Engineer: The minibinder covers a surface of loops and adjoining helices on an IrrE N-terminal-like domain-containing protein, with aromatic, aliphatic and charged side chains.

The target is: MHPQTQASTSPGEPVDNDPANTVLRVGQLGFDAPATLLATFGLKLERVADNEPIPGSFWGDEEAGIIGITVYARDDTPVHSLLHEAGHLIVLPEERRPDVHTDATDSIEEEDATCYLQIVLADRLPGVGRERLMADMDAWGYSFRMGSTRAWFEQDAADARAFLLERGLPC

The starting binder is: MTPEEIKEAFSIIKEKLNAPAELHRRGSLGELWVEVEEVPDNIEELVEKYDLTSYDVFRNPEGKLIIGIIKVN

In silico complex, binder last:
């Protein structure tokens, strides 16, 4: 499900022209580089077969899922979704990870730190980079009050950065 | 709350506020941005009634007044 296709906001809009269709997908990268990145944080990446439901996916459809230390993704999972869900596990204290099934946090602070971290981590994926990831986050419909992911990242994300820094995480 | 329950709560709130609104999501966070001319008196009541997390009031880059109604789940 794409954010712009929510039933309560725009009846009659064609879903096939959704800008979210343009985002980079895990299958375009292959699973090796993301799995290697996740392993540096003690996480696993599991590939889910085409058209199968993704375990631990909160919103469903092609969005990545999390259970314990494992991130689940299909070839059609957006790279931003994989990094976001991995980011949830990375920002959590390690002792909380075994309890994770689908829902990682009820904290706005942790959610914002996750958004920051996924942007930073995109630079560690060959062929991605933070510029493409931020554009894809915008195309997907991530909401930032500054009007774009870049504006938020550069001008409104100091608390998210501080959260990561305090924990010795990439920032 | 499930994604369906969040979407239903936001749909009801959009109807009650009778205003243009957009649904946004990132991870398990859901947020309804409602464009208003002024902050409604009943916004706190709505947040509490539907077990939502909070709301924020801000102006977007076009200068429009937005209530961001938030559920973190």
């Amino acid at each position: 499900m794409h954010p712009q296709t929510q039933a309560s906001t725009s009846p009659g809009e064609p879903v096939d022209n959704d800008p979210a269709n343009t985002v980079l997908r895990v299958g375009q990268l292959g699973f090796d580089a993301p799995a290697t990145l996740l392993a540096t944080f003690g996480l696993k990446l599991e590939r889910v077969a085409d058209n199968e439901p993704i375990p631990g996916s909160f919103w469903g459809d092609e969005e990545a899922g999390i259970i314990g230390i494992t991130v689940y993704a299909r070839d059609d999972t957006p790279v931003h979704s994989l990094l976001h869900e991995a980011g949830h596990l990375i920002v959590l204290p390690e002792e909380r990870r075994p309890d994770v099934h689908t829902d990682a946090t009820d904290s706005i602070e942790e959610e914002d730190a996750t958004c920051y971290l996924q942007i930073v981590l995109a630079d560690r994926l060959p062929g991605v980079g933070r510029e493409r990831l931020m554009a894809d986050m915008d195309a997907w419909g991530y909401s930032f009050r500054m009007g774009s992911t870049r504006a938020w990242f550069e001008q409104d994300a100091a608390d998210a950065r501080a959260f990561l820094l305090e924990r010795g995480l990439p920032c | 709350m499930t994604p369906e329950e969040i979407k239903e709560a936001f749909s009801i709130i959009k109807e009650k506020l009778n205003a243009p609104a957009e649904l946004h999501r990132r991870g398990s966070l859901g947020e309804l941005w409602v464009e208003v001319e002024e902050v409604p008196d009943n916004i706190e009541e709505l947040v509490e009634k539907y077990d939502l997390t909070s709301y924020d009031v801000f102006r977007n880059p076009e200068g429009k007044l937005i209530i961001g109604i938030i559920k973190v789940n």

Analyst: All structures and outcomes here are computed predictions, with none confirmed by experiment.

Engineer: The first round is p.Ser28Thr, in a binder loop resting against target Phe58. What happens?

Analyst: Predicted binding is about the same, so the starting design remains the current lead. Thr28 hydrogen-bonds to target His88 and Glu111 instead, apparently an even trade.

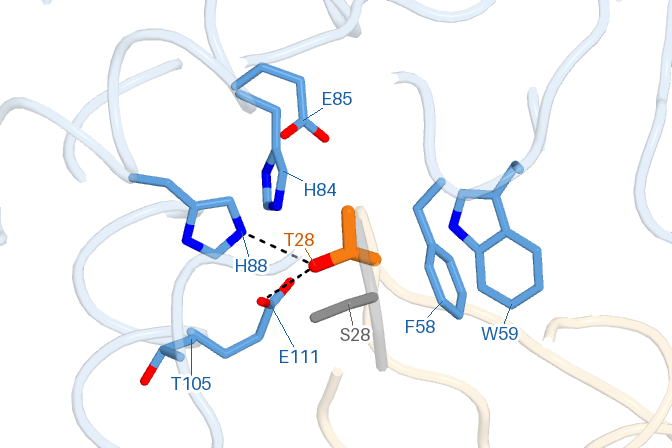
The p.Ser28Thr site, with the old side chain gray, the new one orange and target residues blue, including Phe58, His88 and Glu111. Each close-up shows one of several predicted models, with close polar atoms joined by dashes; the description keeps to bonds found in a majority of the models.

Engineer: What about p.Lys7Gln, in the first helix, where lysine lies against target Trp59?

Analyst: It is predicted to be tolerated, without gain, and is not kept. Gln7 has no steady target contact, though contacts gained elsewhere may compensate.

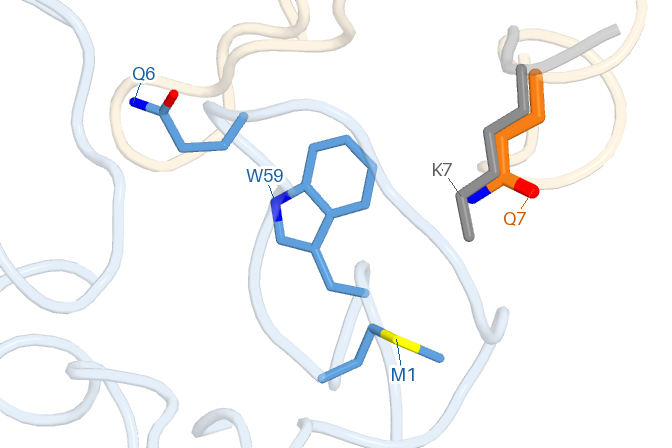
The p.Lys7Gln site with target Met1, Gln6 and Trp59.

Engineer: Binder Leu29, in the second strand, touches target Glu111. How does p.Leu29Thr fare?

Analyst: The modelled interaction gets stronger, and this becomes the current lead. Threonine keeps the contact and adds a hydrogen bond to Glu111. Its hydroxyl probably suits a carboxylate better than leucine's hydrocarbon does.

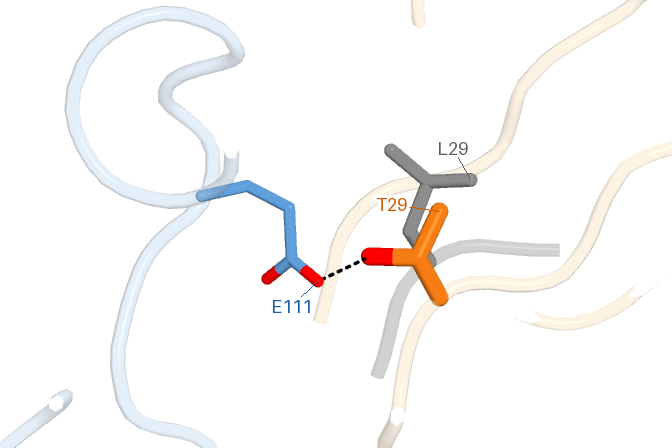
The p.Leu29Thr substitution beside target Glu111.

Engineer: Next is p.Thr53Glu, in the third strand, where threonine meets target Ile108.

Analyst: Predicted binding is far weaker, so Thr53 stays. No reliable bound arrangement emerges, but a longer, charged side chain plausibly fits poorly against hydrophobic isoleucine.

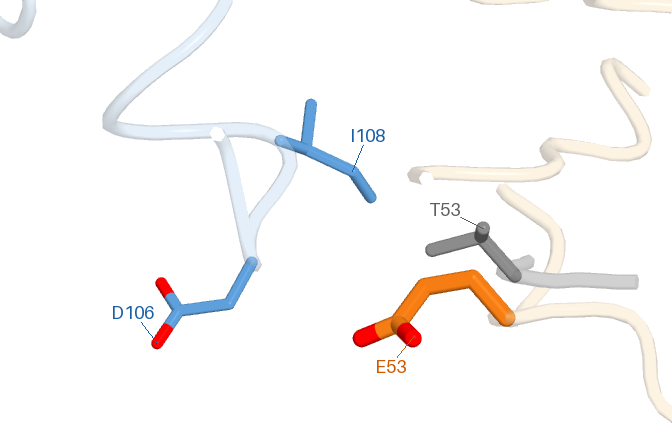
The p.Thr53Glu site with target Asp106 and Ile108.

Engineer: In the first strand, binder Arg26 forms a salt bridge with target Asp112 and touches Cys115 and Phe144. What does p.Arg26Met do?

Analyst: It is predicted to be damaging and is dropped. Methionine lies against target Tyr142 and Phe144, but the salt bridge goes, as does binder Arg25's backbone hydrogen bond to target Ser143. Losing positive charge near acidic residues may be the cost.

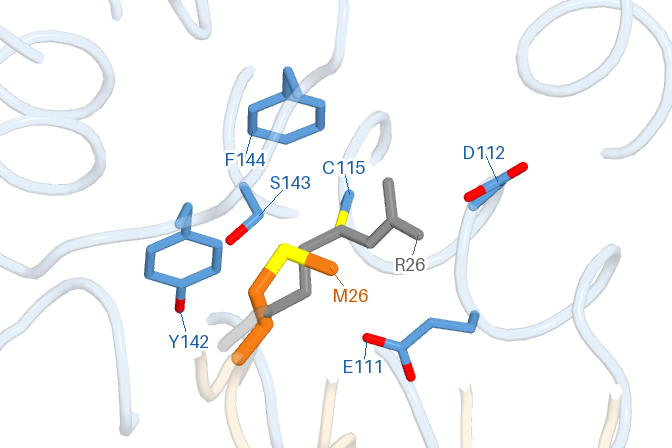
The p.Arg26Met site with target Asp112, Cys115, Tyr142 and Phe144.

Engineer: And p.Arg26Lys, replacing that same arginine?

Analyst: Predicted binding is stronger, and Lys26 joins the current lead. It touches target Cys115, Ser143 and Phe144 with no salt bridge, so that pairing is dispensable. Comparison with methionine suggests that positive charge still helps, and lysine's slimmer tip may fit better than arginine's.

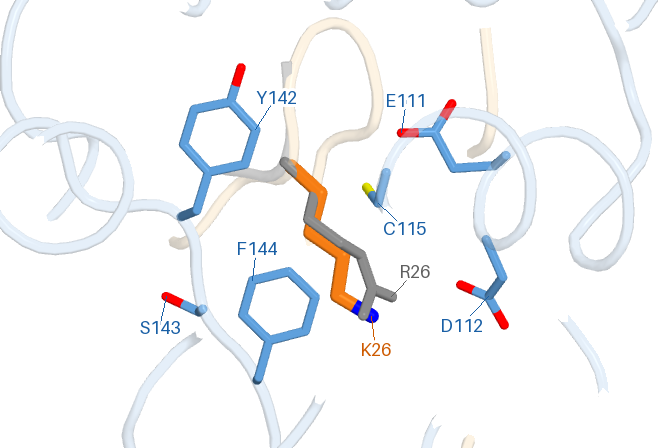
The p.Arg26Lys site with target Asp112, Cys115, Ser143 and Phe144.

Engineer: How about p.Thr2Arg, at a loop position that only grazes target Phe58?

Analyst: The modelled interaction is essentially unchanged, so Thr2 remains. Arginine also just brushes Phe58, suggesting a peripheral position.

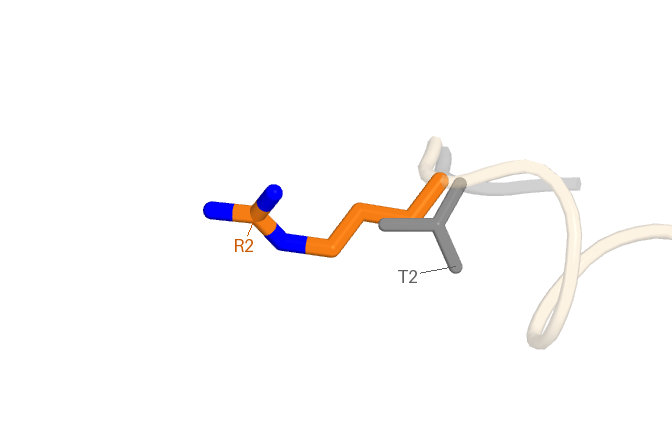
The p.Thr2Arg site, with no target residue close enough to draw.

Engineer: This round pairs p.Lys7Arg with p.Glu22Tyr. In the current lead, Lys7 skims target Met1 and Trp59, while first-strand Glu22 has no steady contact.

Analyst: Together they are predicted to be very damaging, and neither is kept. Arg7 grazes target Trp59, Tyr22 grazes target Thr5, and binder Val72 loses contact with target Ser107. These small shifts don't explain the drop, and neither substitution can be singled out.

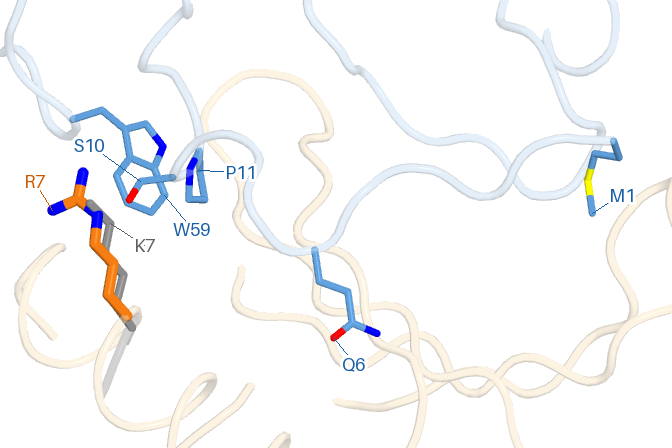
The p.Lys7Arg site with target Met1, Gln6 and Trp59.

Engineer: Binder Trp33, in the second strand, rests on target Ser143 and Phe144. What follows from p.Trp33Arg?

Analyst: The modelled interaction gets weaker, so tryptophan stays. Arginine hydrogen-bonds to Ser143 but loses Phe144. A polar bond seems a poor replacement for aromatic packing here.

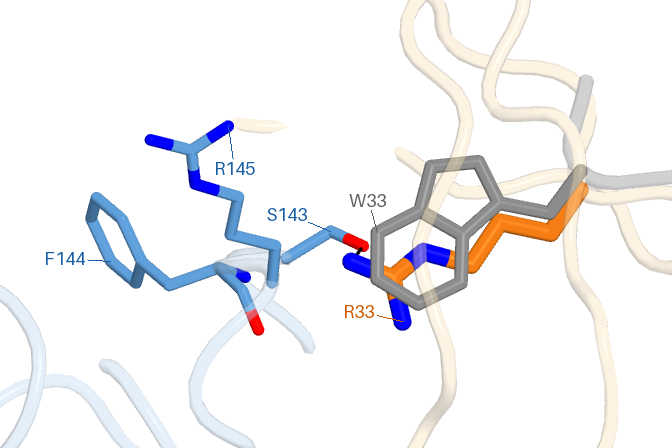
The p.Trp33Arg site with target Ser143, Phe144 and Arg145.

Engineer: Now p.Ser54Lys with p.Val72Met. Binder Ser54, in the third strand, brushes target Ile108, and loop residue Val72 nestles against target Thr105 through Ile108.

Analyst: Predicted binding is much weaker, and both are discarded. The binder cannot be placed with confidence. Methionine may crowd valine's niche, but the lysine could equally be responsible.

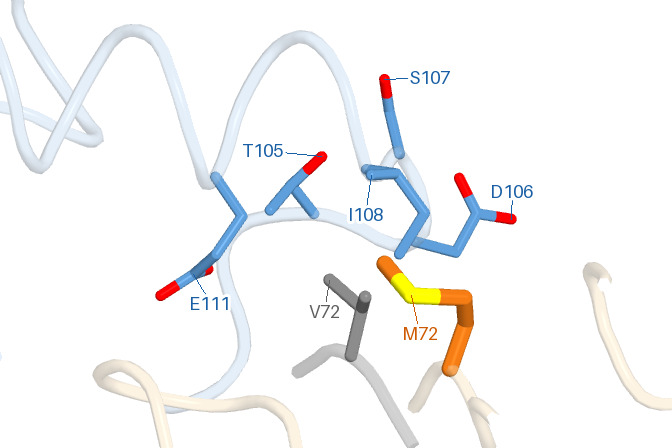
The p.Val72Met site with target Thr105 through Ile108, and Glu111.

Engineer: What of p.Pro3Ile, where the first helix meets target Phe58 and Trp59?

Analyst: The modelled interaction gets far weaker, so Pro3 is retained. Isoleucine touches both rings too, while binder Pro61 loses target Gly147. Contacts hardly account for so large an effect; proline's rigidity may help set the start of the helix.

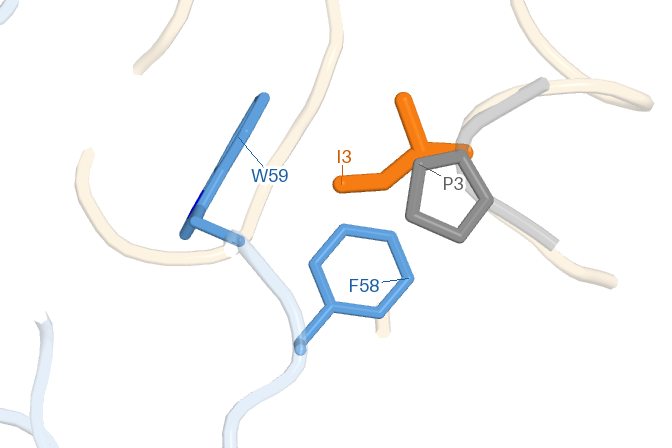
The p.Pro3Ile substitution beside target Phe58 and Trp59.

Engineer: And p.Val72Arg alone, replacing the valine against target Thr105 through Ile108?

Analyst: That is predicted to be severely damaging, leaving the current lead as it is. There is no dependable complex to inspect, but the niche probably suits a compact, nonpolar side chain better than a long, charged one.

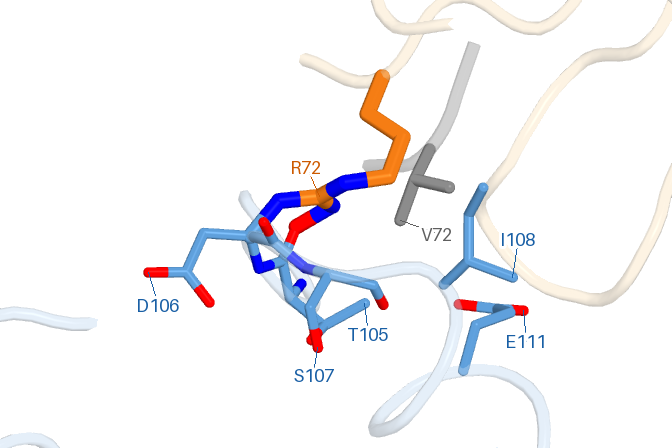
The p.Val72Arg site with target Thr105 through Ile108, and Glu111.

Engineer: Next come p.Arg25Pro and p.Phe58Leu. First-strand Arg25 touches target Trp59, forms a salt bridge with Glu63 and bonds backbone to backbone with Ser143. The binder's own Phe58, in the third strand, lies against target Arg145.

Analyst: Predicted binding is far weaker, and neither carries forward. The binder's placement becomes uncertain. Proline removes a charge and a backbone hydrogen-bond donor, while leucine removes a ring suited to arginine, so either could contribute.

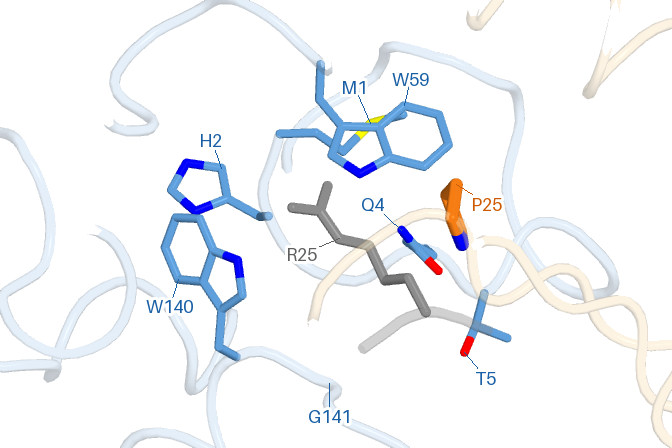
The p.Arg25Pro variant laid onto the earlier design's pose, with target residues including Trp59, Trp140 and Gly141.

Engineer: What about p.Lys7Ile with p.Leu23Met? Binder Lys7 still skims target Met1 and Trp59, and first-strand Leu23 has no steady contact.

Analyst: The pair is predicted to be advantageous and enters the current lead. Ile7 settles against Trp59, while Met23 makes no lasting contact. Target Ser143 now hydrogen-bonds to binder Lys26 and Glu31 instead of His24 and Arg25. Hydrophobic packing on tryptophan is a plausible reason, though neither substitution is isolated.

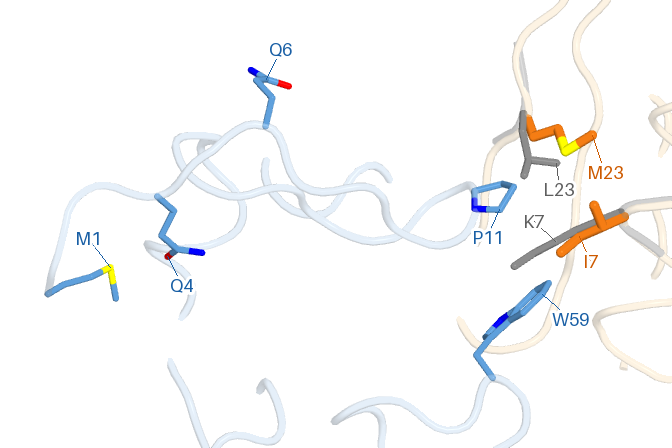
The p.Leu23Met and p.Lys7Ile sites, with target residues including Met1 and Trp59.

Engineer: Then p.Thr29Trp with p.Pro61Glu. Binder Thr29 hydrogen-bonds to target Glu111, and loop residue Pro61 rests on target Met146 and Gly147.

Analyst: The modelled interaction gets much weaker, and the pair is dropped. Trp29 touches target Ile108 and Glu111 without the hydrogen bond, Glu61 scarcely reaches proline's partners, and binder Trp33 loses target Phe144. Any of these losses may matter.

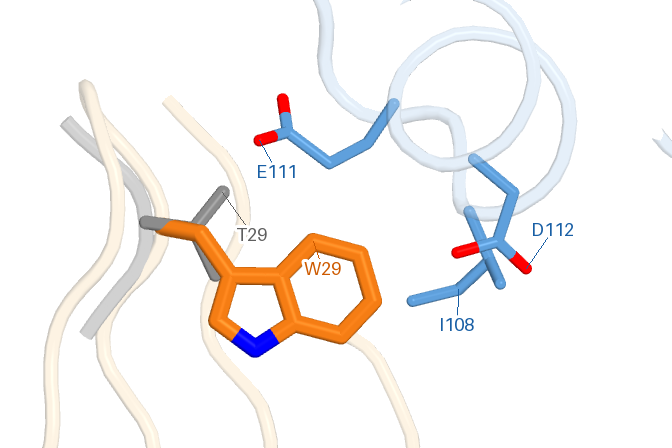
The p.Thr29Trp site with target Ile108, Glu111 and Asp112.

Engineer: Which design is best overall?

Analyst: The one carrying p.Lys7Ile, p.Leu23Met, p.Arg26Lys and p.Leu29Thr. Its predicted binding is far stronger than the starting design's, with a confidently modelled interface.

Its sequence is: MTPEEIIEAFSIIKEKLNAPAEMHRKGSTGELWVEVEEVPDNIEELVEKYDLTSYDVFRNPEGKLIIGIIKVN

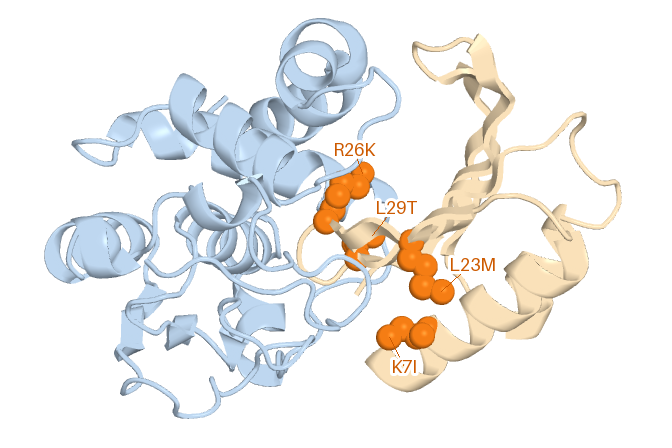
The final complex, with the target pale blue, the binder pale orange and side chains that differ from the start as orange spheres.

Engineer: So what does this target want from a binder?

Analyst: The predictions favor nonpolar cover for target Phe58 and Trp59, supplied by binder Pro3, Ile6 and Ile7. They also favor a small hydrogen-bonding side chain at binder position 29 for target Glu111, lysine at 26 and an aromatic at 33 against target Phe144, and compact, uncharged residues at 53 and 72 around target Ile108. The best design also keeps binder Arg25 paired with target Glu63, and binder Asp56 and Phe58 against target Arg145, though their separate contributions are unknown.

The predictions argue against long, charged side chains at binder positions 53 and 72, removing the charge at 26, or swapping Pro3 for isoleucine. Extra hydrogen bonds alone are no guarantee: at 29 one appears to help while packing is preserved, whereas at 33 it fails to make up for packing lost.